# Fitting a nanobody to an Amycolatopsis ketohydroxyglutarate aldolase

This site posed a problem of mixed chemistry: nonpolar isoleucine, leucine and proline side chains lay near acidic and basic ones. A binder had to cover the greasy surface without burying charges or backbone groups that lacked partners.

The target was ketohydroxyglutarate aldolase from Amycolatopsis, possibly a single domain of it: MAEQRKVIVSIADERLAEIPAVVRALEQAGLTVDSVLEPIGAVTGSIGQAGVAALQDVPGVRDVELQRDAGTR

The starting binder was a 118-residue nanobody: EVQLVESGGGLVQPGGSLRLSCAASGFLISEYTMSWVRQAPGKGLEWIGRIDKDGDIDYNPSLQSLVTISRDNSKNTLYLQMNSLRAEDTATYYCARLREDRGSVDYWGQGTTVTVSS

Predicted starting complex, target first:
Amino acid sequence: MAEQRKVIVSIADERLAEIPAVVRALEQAGLTVDSVLEPIGAVTGSIGQAGVAALQDVPGVRDVELQRDAGTR
Amino acid sequence: EVQLVESGGGLVQPGGSLRLSCAASGFLISEYTMSWVRQAPGKGLEWIGRIDKDGDIDYNPSLQSLVTISRDNSKNTLYLQMNSLRAEDTATYYCARLREDRGSVDYWGQGTTVTVSS
């Protein structure tokens, strides 16, 4: 059974008008989308451990971080 | 060092009111767009609203009648006033800073928990 990781994906500033397209690309890369927070440019969801790196390569993604307490810059 | 610390959560009866605070350090809240977000147990994150550096506020339409966002620049503190609370408003509430003036989120607080229980 693959380990699932909850992630928060922040969207590149230049792609904030195209969030639905970035969400679709994230889903195609394996993200099970939980919430789309368009007003703050964030998408949350879960993905198997091995798939986390692929999210970073999705066009329009600025950063991917594990969903947990704040503390990483 | 940027920090956001939420406080003011607790147990409240249905129909009650509560004001949450978000104390910011390492930056001036007057220079950024700030936002409130919440997460109910077992649910995804839900955006509540944001206040930009000019003081213009934008709310999630589904929550607009429940909440009021304000800030006190002299205390570097963001506020969320909640009224007419219901059990479904039970959640952890987070404040967030957006990158630059209209960018995506870059910093989150640790959250403060509100429990609405009859």

Residues are numbered sequentially along each chain, not by an antibody scheme. All structures and effects on binding were computed, and none was tested experimentally.

In the starting model, the binder met the target mainly through its framework and its third complementarity-determining region (CDR3). Each variant was built on the running best, initially this design.

## 1. Arg99Gly

Against the running best, the Arg99Gly variant roughly tied on predicted affinity and was not kept. In CDR3, Arg99 had formed a salt bridge with target Asp13 while lying against the like-charged target Arg62. Glycine made no lasting contact, so losing an attraction and a repulsion together may have evened out.

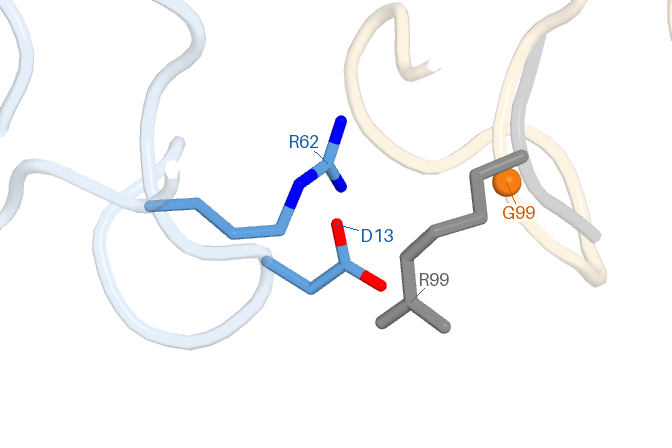
Arg99Gly, with the old side chain in gray, the new residue in orange, and target Asp13 and Arg62 in blue. These views use one predicted model apiece and draw its polar contacts as dashes; the text goes by what most predictions agree on, which may be fewer bonds.

## 2. Ser35Met

The Ser35Met variant showed greatly reduced predicted binding and was dropped. The binder's Ser35, in CDR1, had only grazed target Ile40, and with methionine the complex could not be modeled reliably. The longer side chain may have lacked room.

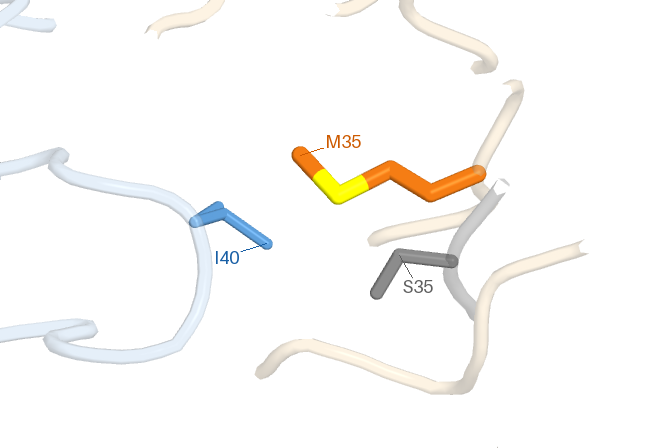
The binder's Ser35Met substitution beside target Ile40.

## 3. Glu100Gly and Val105Ala

After Glu100Gly and Val105Ala, both in CDR3, the binder was expected to bind about as before, and neither was kept. Position 100 had no persistent target contact either way. Alanine preserved valine's packing and backbone hydrogen bond with target Ile40 and its backbone bond to target Arg62, adding another to target Ser10. A tie between designs differing at two positions could conceal opposing effects.

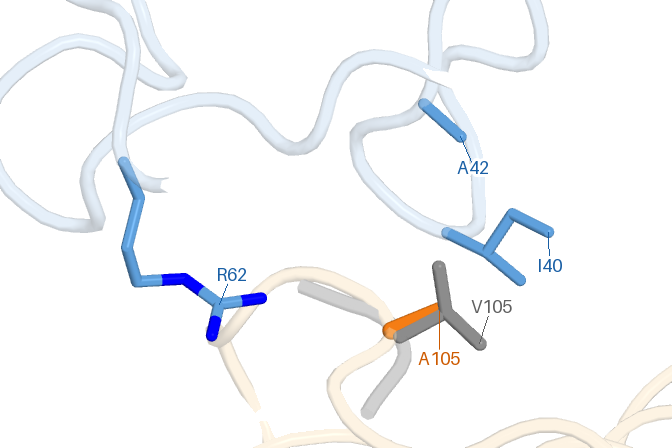
Val105Ala with target Ile40, Ala42 and Arg62.

## 4. Ser104Tyr

For predicted binding, Ser104Tyr was severely detrimental, so serine stayed. This CDR3 residue had nestled against target Gly41 and hydrogen-bonded to target Arg62 and the backbone of target Ile11, while its own backbone bonded to target Asp13. Tyrosine yielded no dependable binding geometry, plausibly because its ring could not fit where serine's small hydroxyl had.

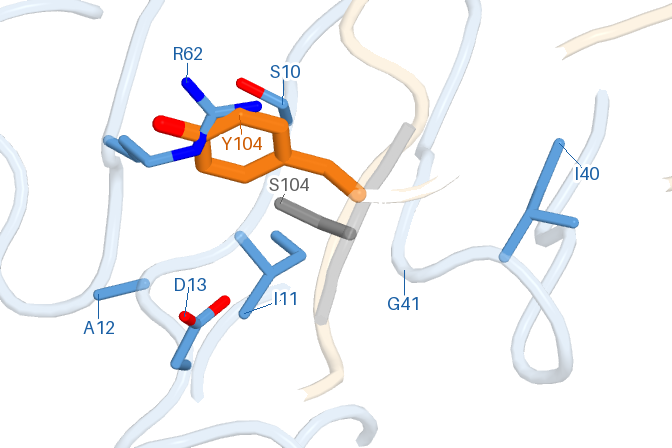
Ser104Tyr laid onto the earlier design's pose, among target residues including Ile11, Asp13, Gly41 and Arg62.

## 5. Ser35Met and Tyr107Phe

With Ser35Met and Tyr107Phe swapped in, the nanobody ended up a far weaker predicted binder, and both were discarded. Its Ser35 had brushed target Ile40, while Tyr107 in CDR3 had no stable contact. The variant could not be placed with confidence. Methionine alone had already done similar damage, leaving phenylalanine's effect unknown.

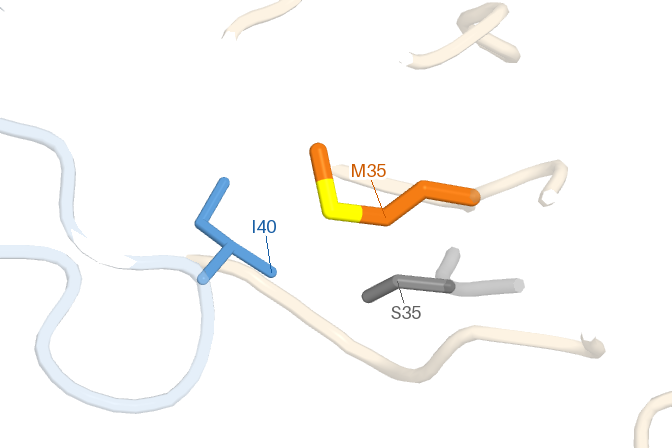
The binder's Ser35Met, from the paired substitutions, near target Ile40.

## 6. Glu100Leu

For the Glu100Leu variant, predicted affinity rose, making it the running best. Neither side chain at this CDR3 position touched the target consistently, so contacts did not explain the gain. Removing a negative charge near a net acidic target may have helped, or leucine may have steadied the loop.

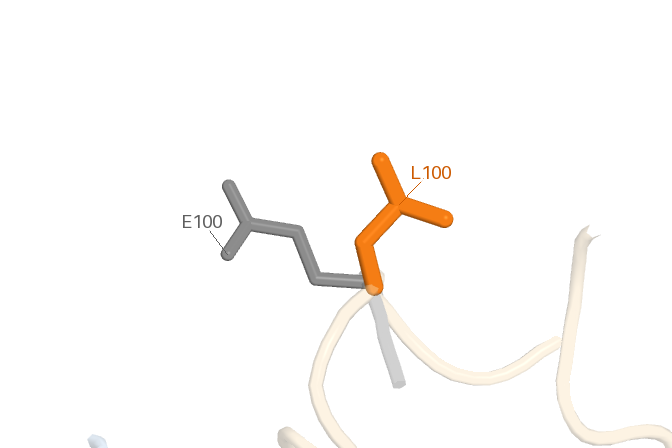
Glu100Leu, with no target residue close enough to draw.

## 7. Glu31Ser and Val105Ala

Against the running best, the variant with Glu31Ser and Val105Ala lost on predicted affinity and was set aside. Position 31 in CDR1 made no lasting contact before or after. Alanine retained valine's interactions with target Ile40 and Arg62, though with less nonpolar surface to offer. The loss could not be assigned to either substitution.

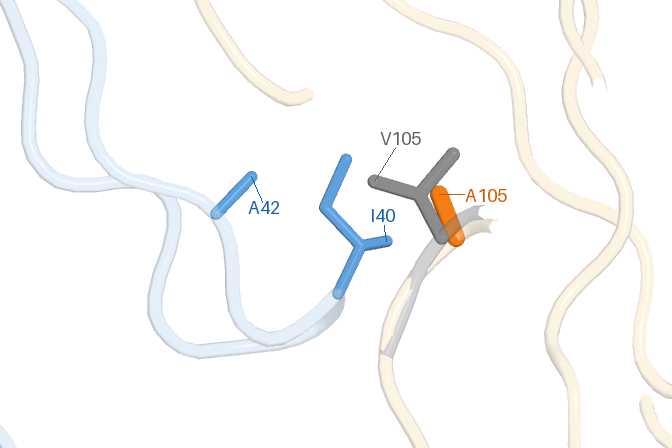
Val105Ala beside target Ile40 and Ala42.

## 8. Ile29Phe and Asp58Glu

The variant with Ile29Phe and Asp58Glu showed improved predicted binding, and both joined Leu100 in the running best. The first put an aromatic ring in CDR1, and the second lengthened an acidic side chain in CDR2. Neither position engaged the target steadily in either design, so the benefit may have been indirect, and neither earned separate credit.

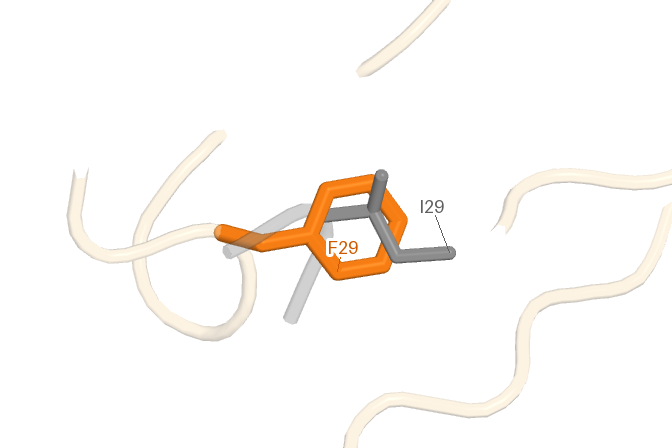
Ile29Phe, with no target residue within drawing range.

## 9. Val105Gln

After Val105Gln, the binder was expected to bind much more loosely, and valine stayed. Glutamine kept the packing and backbone bond with target Ile40 and gained hydrogen bonds to target Ser10, but lost the backbone bond to target Arg62. The binder's Asp101 also came near the like-charged target Asp13. New hydrogen bonds apparently could not repay these changes or the cost of placing a polar amide beside isoleucine.

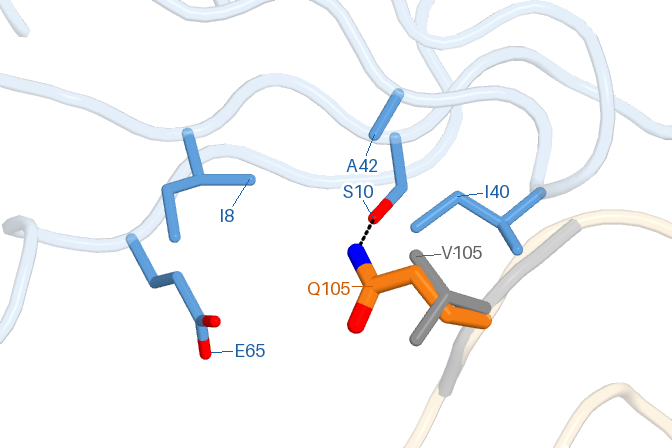
Val105Gln among target Ile8, Ser10, Ile40, Ala42 and Glu65.

## 10. Val105Ala

For predicted binding, Val105Ala alone was strongly detrimental and was rejected. Alanine retained the contacts with target Ile40 and Arg62 and added a backbone bond to target Ser10. Elsewhere, binder Arg99 gained packing against target Asp13, while binder Ser104 lost its hydrogen bond to target Arg62.

Valine's two extra methyl groups probably improved the fit against Ile40 and helped position the loop. In variant 3, removing Glu100 may have masked their loss.

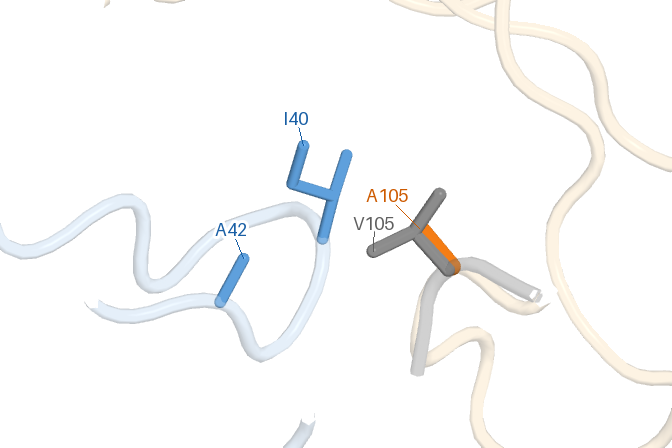
The single Val105Ala substitution with target Ile40 and Ala42.

## 11. Val105Trp and Asp106Val

With Val105Trp and Asp106Val swapped into CDR3, the nanobody became a much weaker predicted binder, and neither was retained. Val105 had rested on target Ile40, and Asp106 had skimmed target Arg62, but no trustworthy arrangement emerged for the variant. Crowding by tryptophan was plausible, although losing the aspartate could also have mattered.

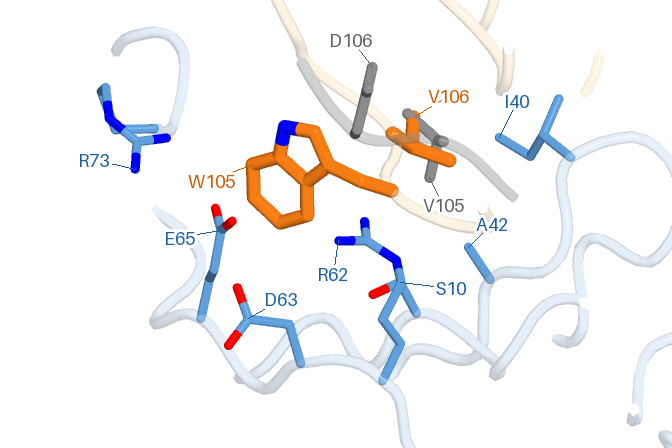
Val105Trp and Asp106Val laid onto the earlier design's pose, near target residues including Ser10, Ile40, Ala42 and Arg62.

## 12. Tyr107Gln

For the Tyr107Gln variant, computed affinity rose, and it became the running best. By this stage, Tyr107 in CDR3 lay against target Arg73, the last residue of the modeled chain, whereas glutamine made no sustained contact. That packing was apparently dispensable, though its loss did not explain why the smaller, polar side chain did better.

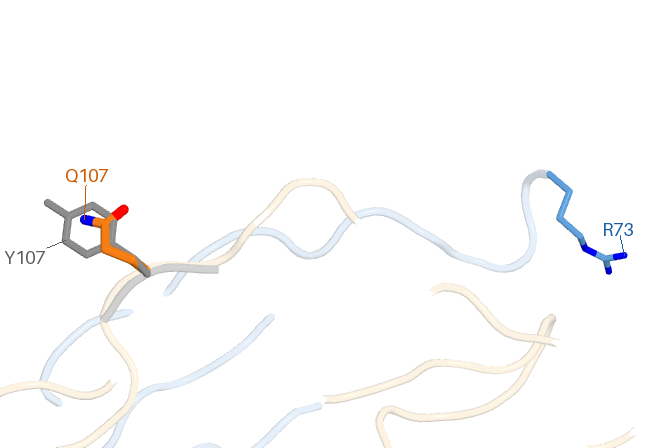
Tyr107Gln beside target Arg73.

## 13. Asp52Thr

Against the running best, the Asp52Thr variant lost heavily on predicted affinity and was dropped. Neither residue at this CDR2 position held a target contact, yet the backbone hydrogen bond from binder Leu45 to target Ser35 disappeared. Aspartate may have supported a local structure that helped seat the framework.

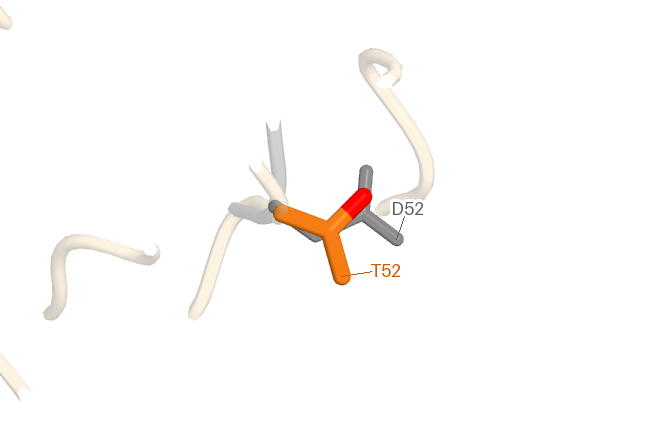
Asp52Thr, with no target residue near enough to show.

## 14. Thr33Ala

The Thr33Ala variant showed reduced binding in the model and was not kept. Neither threonine nor alanine at this CDR1 position contacted the target steadily, leaving the loss unexplained. Threonine's hydroxyl or branched shape may have supported neighboring binder residues.

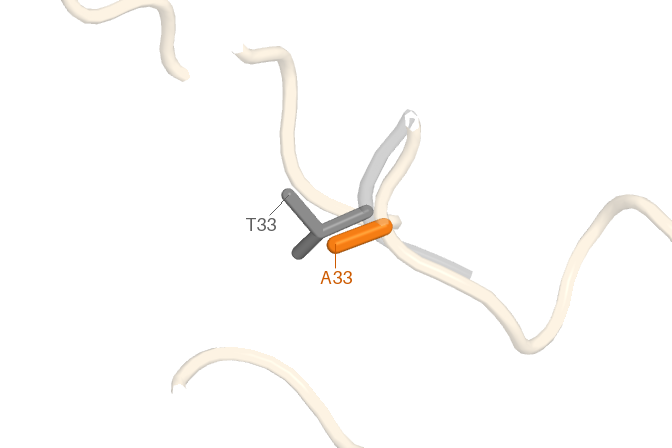
Thr33Ala, with the target too distant to draw.

## 15. Arg99Tyr

After Arg99Tyr, the binder was expected to bind far more loosely, so arginine stayed. Tyrosine leaned on target Asp13 in place of the salt bridge and gave up contact with target Arg62, to which binder Ser104 gained a backbone bond. Since glycine had been tolerated here, albeit in an earlier design, a poorly accommodated ring seemed a likelier cause than the missing charge alone.

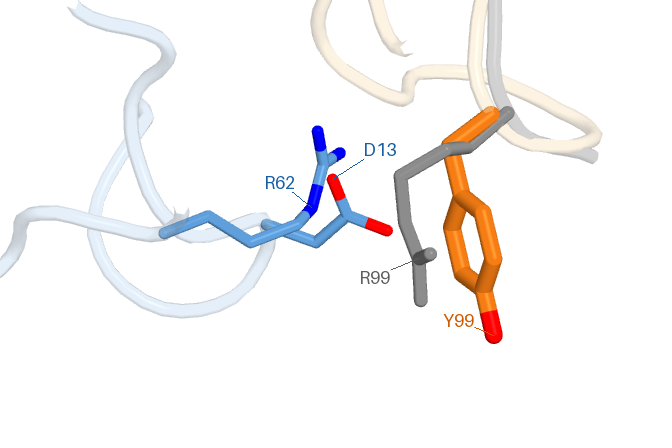
Arg99Tyr with target Asp13 and Arg62.

## 16. Lys53Thr and Val105Ala

For predicted binding, Lys53Thr with Val105Ala was highly detrimental, and both were discarded. Position 53 in CDR2 had no regular target partner either way. Ala105 kept the contacts with target Ile40 but lacked the backbone bond to target Arg62. Alanine alone had already been costly, so threonine's contribution remained unclear.

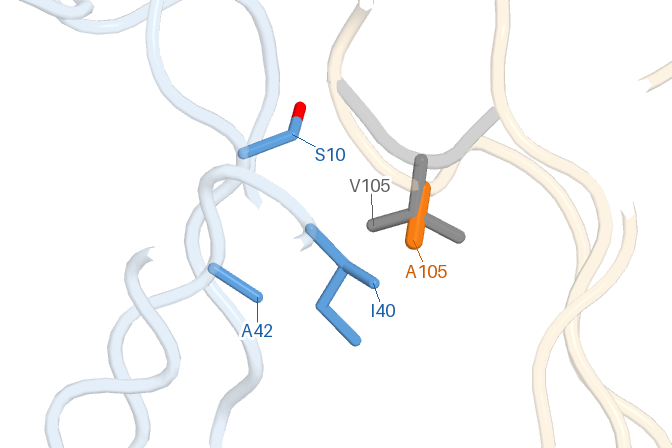
Val105Ala with target Ser10, Ile40 and Ala42.

## 17. Arg102Trp

With Arg102Trp swapped in, the nanobody ended up a weaker predicted binder, and arginine was retained. Both side chains at this CDR3 position only brushed target Leu16. Tryptophan may have left a large nonpolar surface exposed without gaining useful packing.

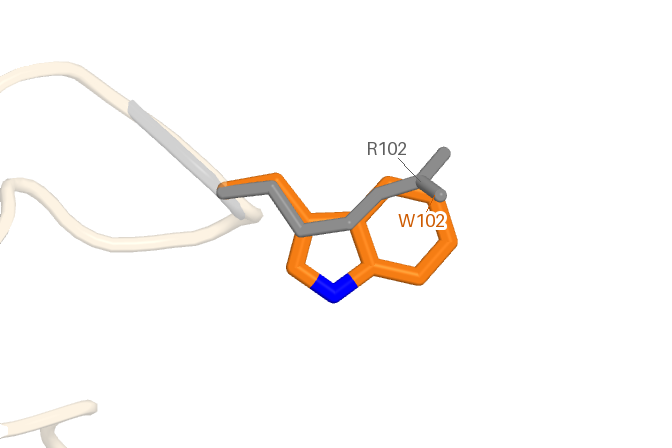
Arg102Trp, with no target residue close enough to appear.

## The final design and what this target wants

The overall best was variant 12, carrying Ile29Phe, Asp58Glu, Glu100Leu and Tyr107Gln: EVQLVESGGGLVQPGGSLRLSCAASGFLFSEYTMSWVRQAPGKGLEWIGRIDKDGDIEYNPSLQSLVTISRDNSKNTLYLQMNSLRAEDTATYYCARLRLDRGSVDQWGQGTTVTVSS

Its predicted binding was far better than the starting design's, with moderate confidence in the modeled interface. None of the new side chains contacted the target steadily.

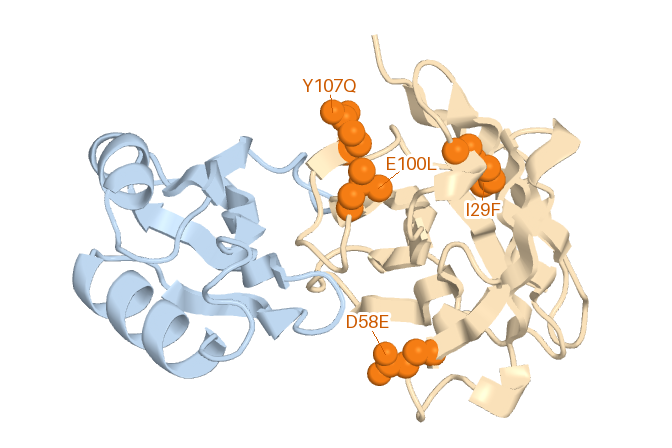
The final complex, with the target in pale blue, the binder in pale orange, and side chains differing from the start as orange spheres.

The predictions favored nonpolar cover for the target's hydrophobic patch. Binder Leu98, Val105 and Trp108 gathered on target Ile40, with Trp108 also reaching target Ile8. Binder Trp47 covered target Pro39, and binder Leu45 met target Leu37 and Thr44. Binder Gln39 and Arg50 added hydrogen bonds to target Gln67 and the Pro39 backbone, respectively. Of these positions only 105 was varied, and it favored compact, branched valine over alanine or glutamine.

Near target Asp13 and Arg62, the models favored a small hydrogen-bonding serine at binder position 104 and accepted arginine or glycine at 99. They disfavored tyrosine at either position, methionine at binder position 35 and tryptophan at 102. Away from direct contacts, they favored keeping the binder's Thr33 and Asp52 and adopting Leu100, Gln107 and the pair of Phe29 and Glu58.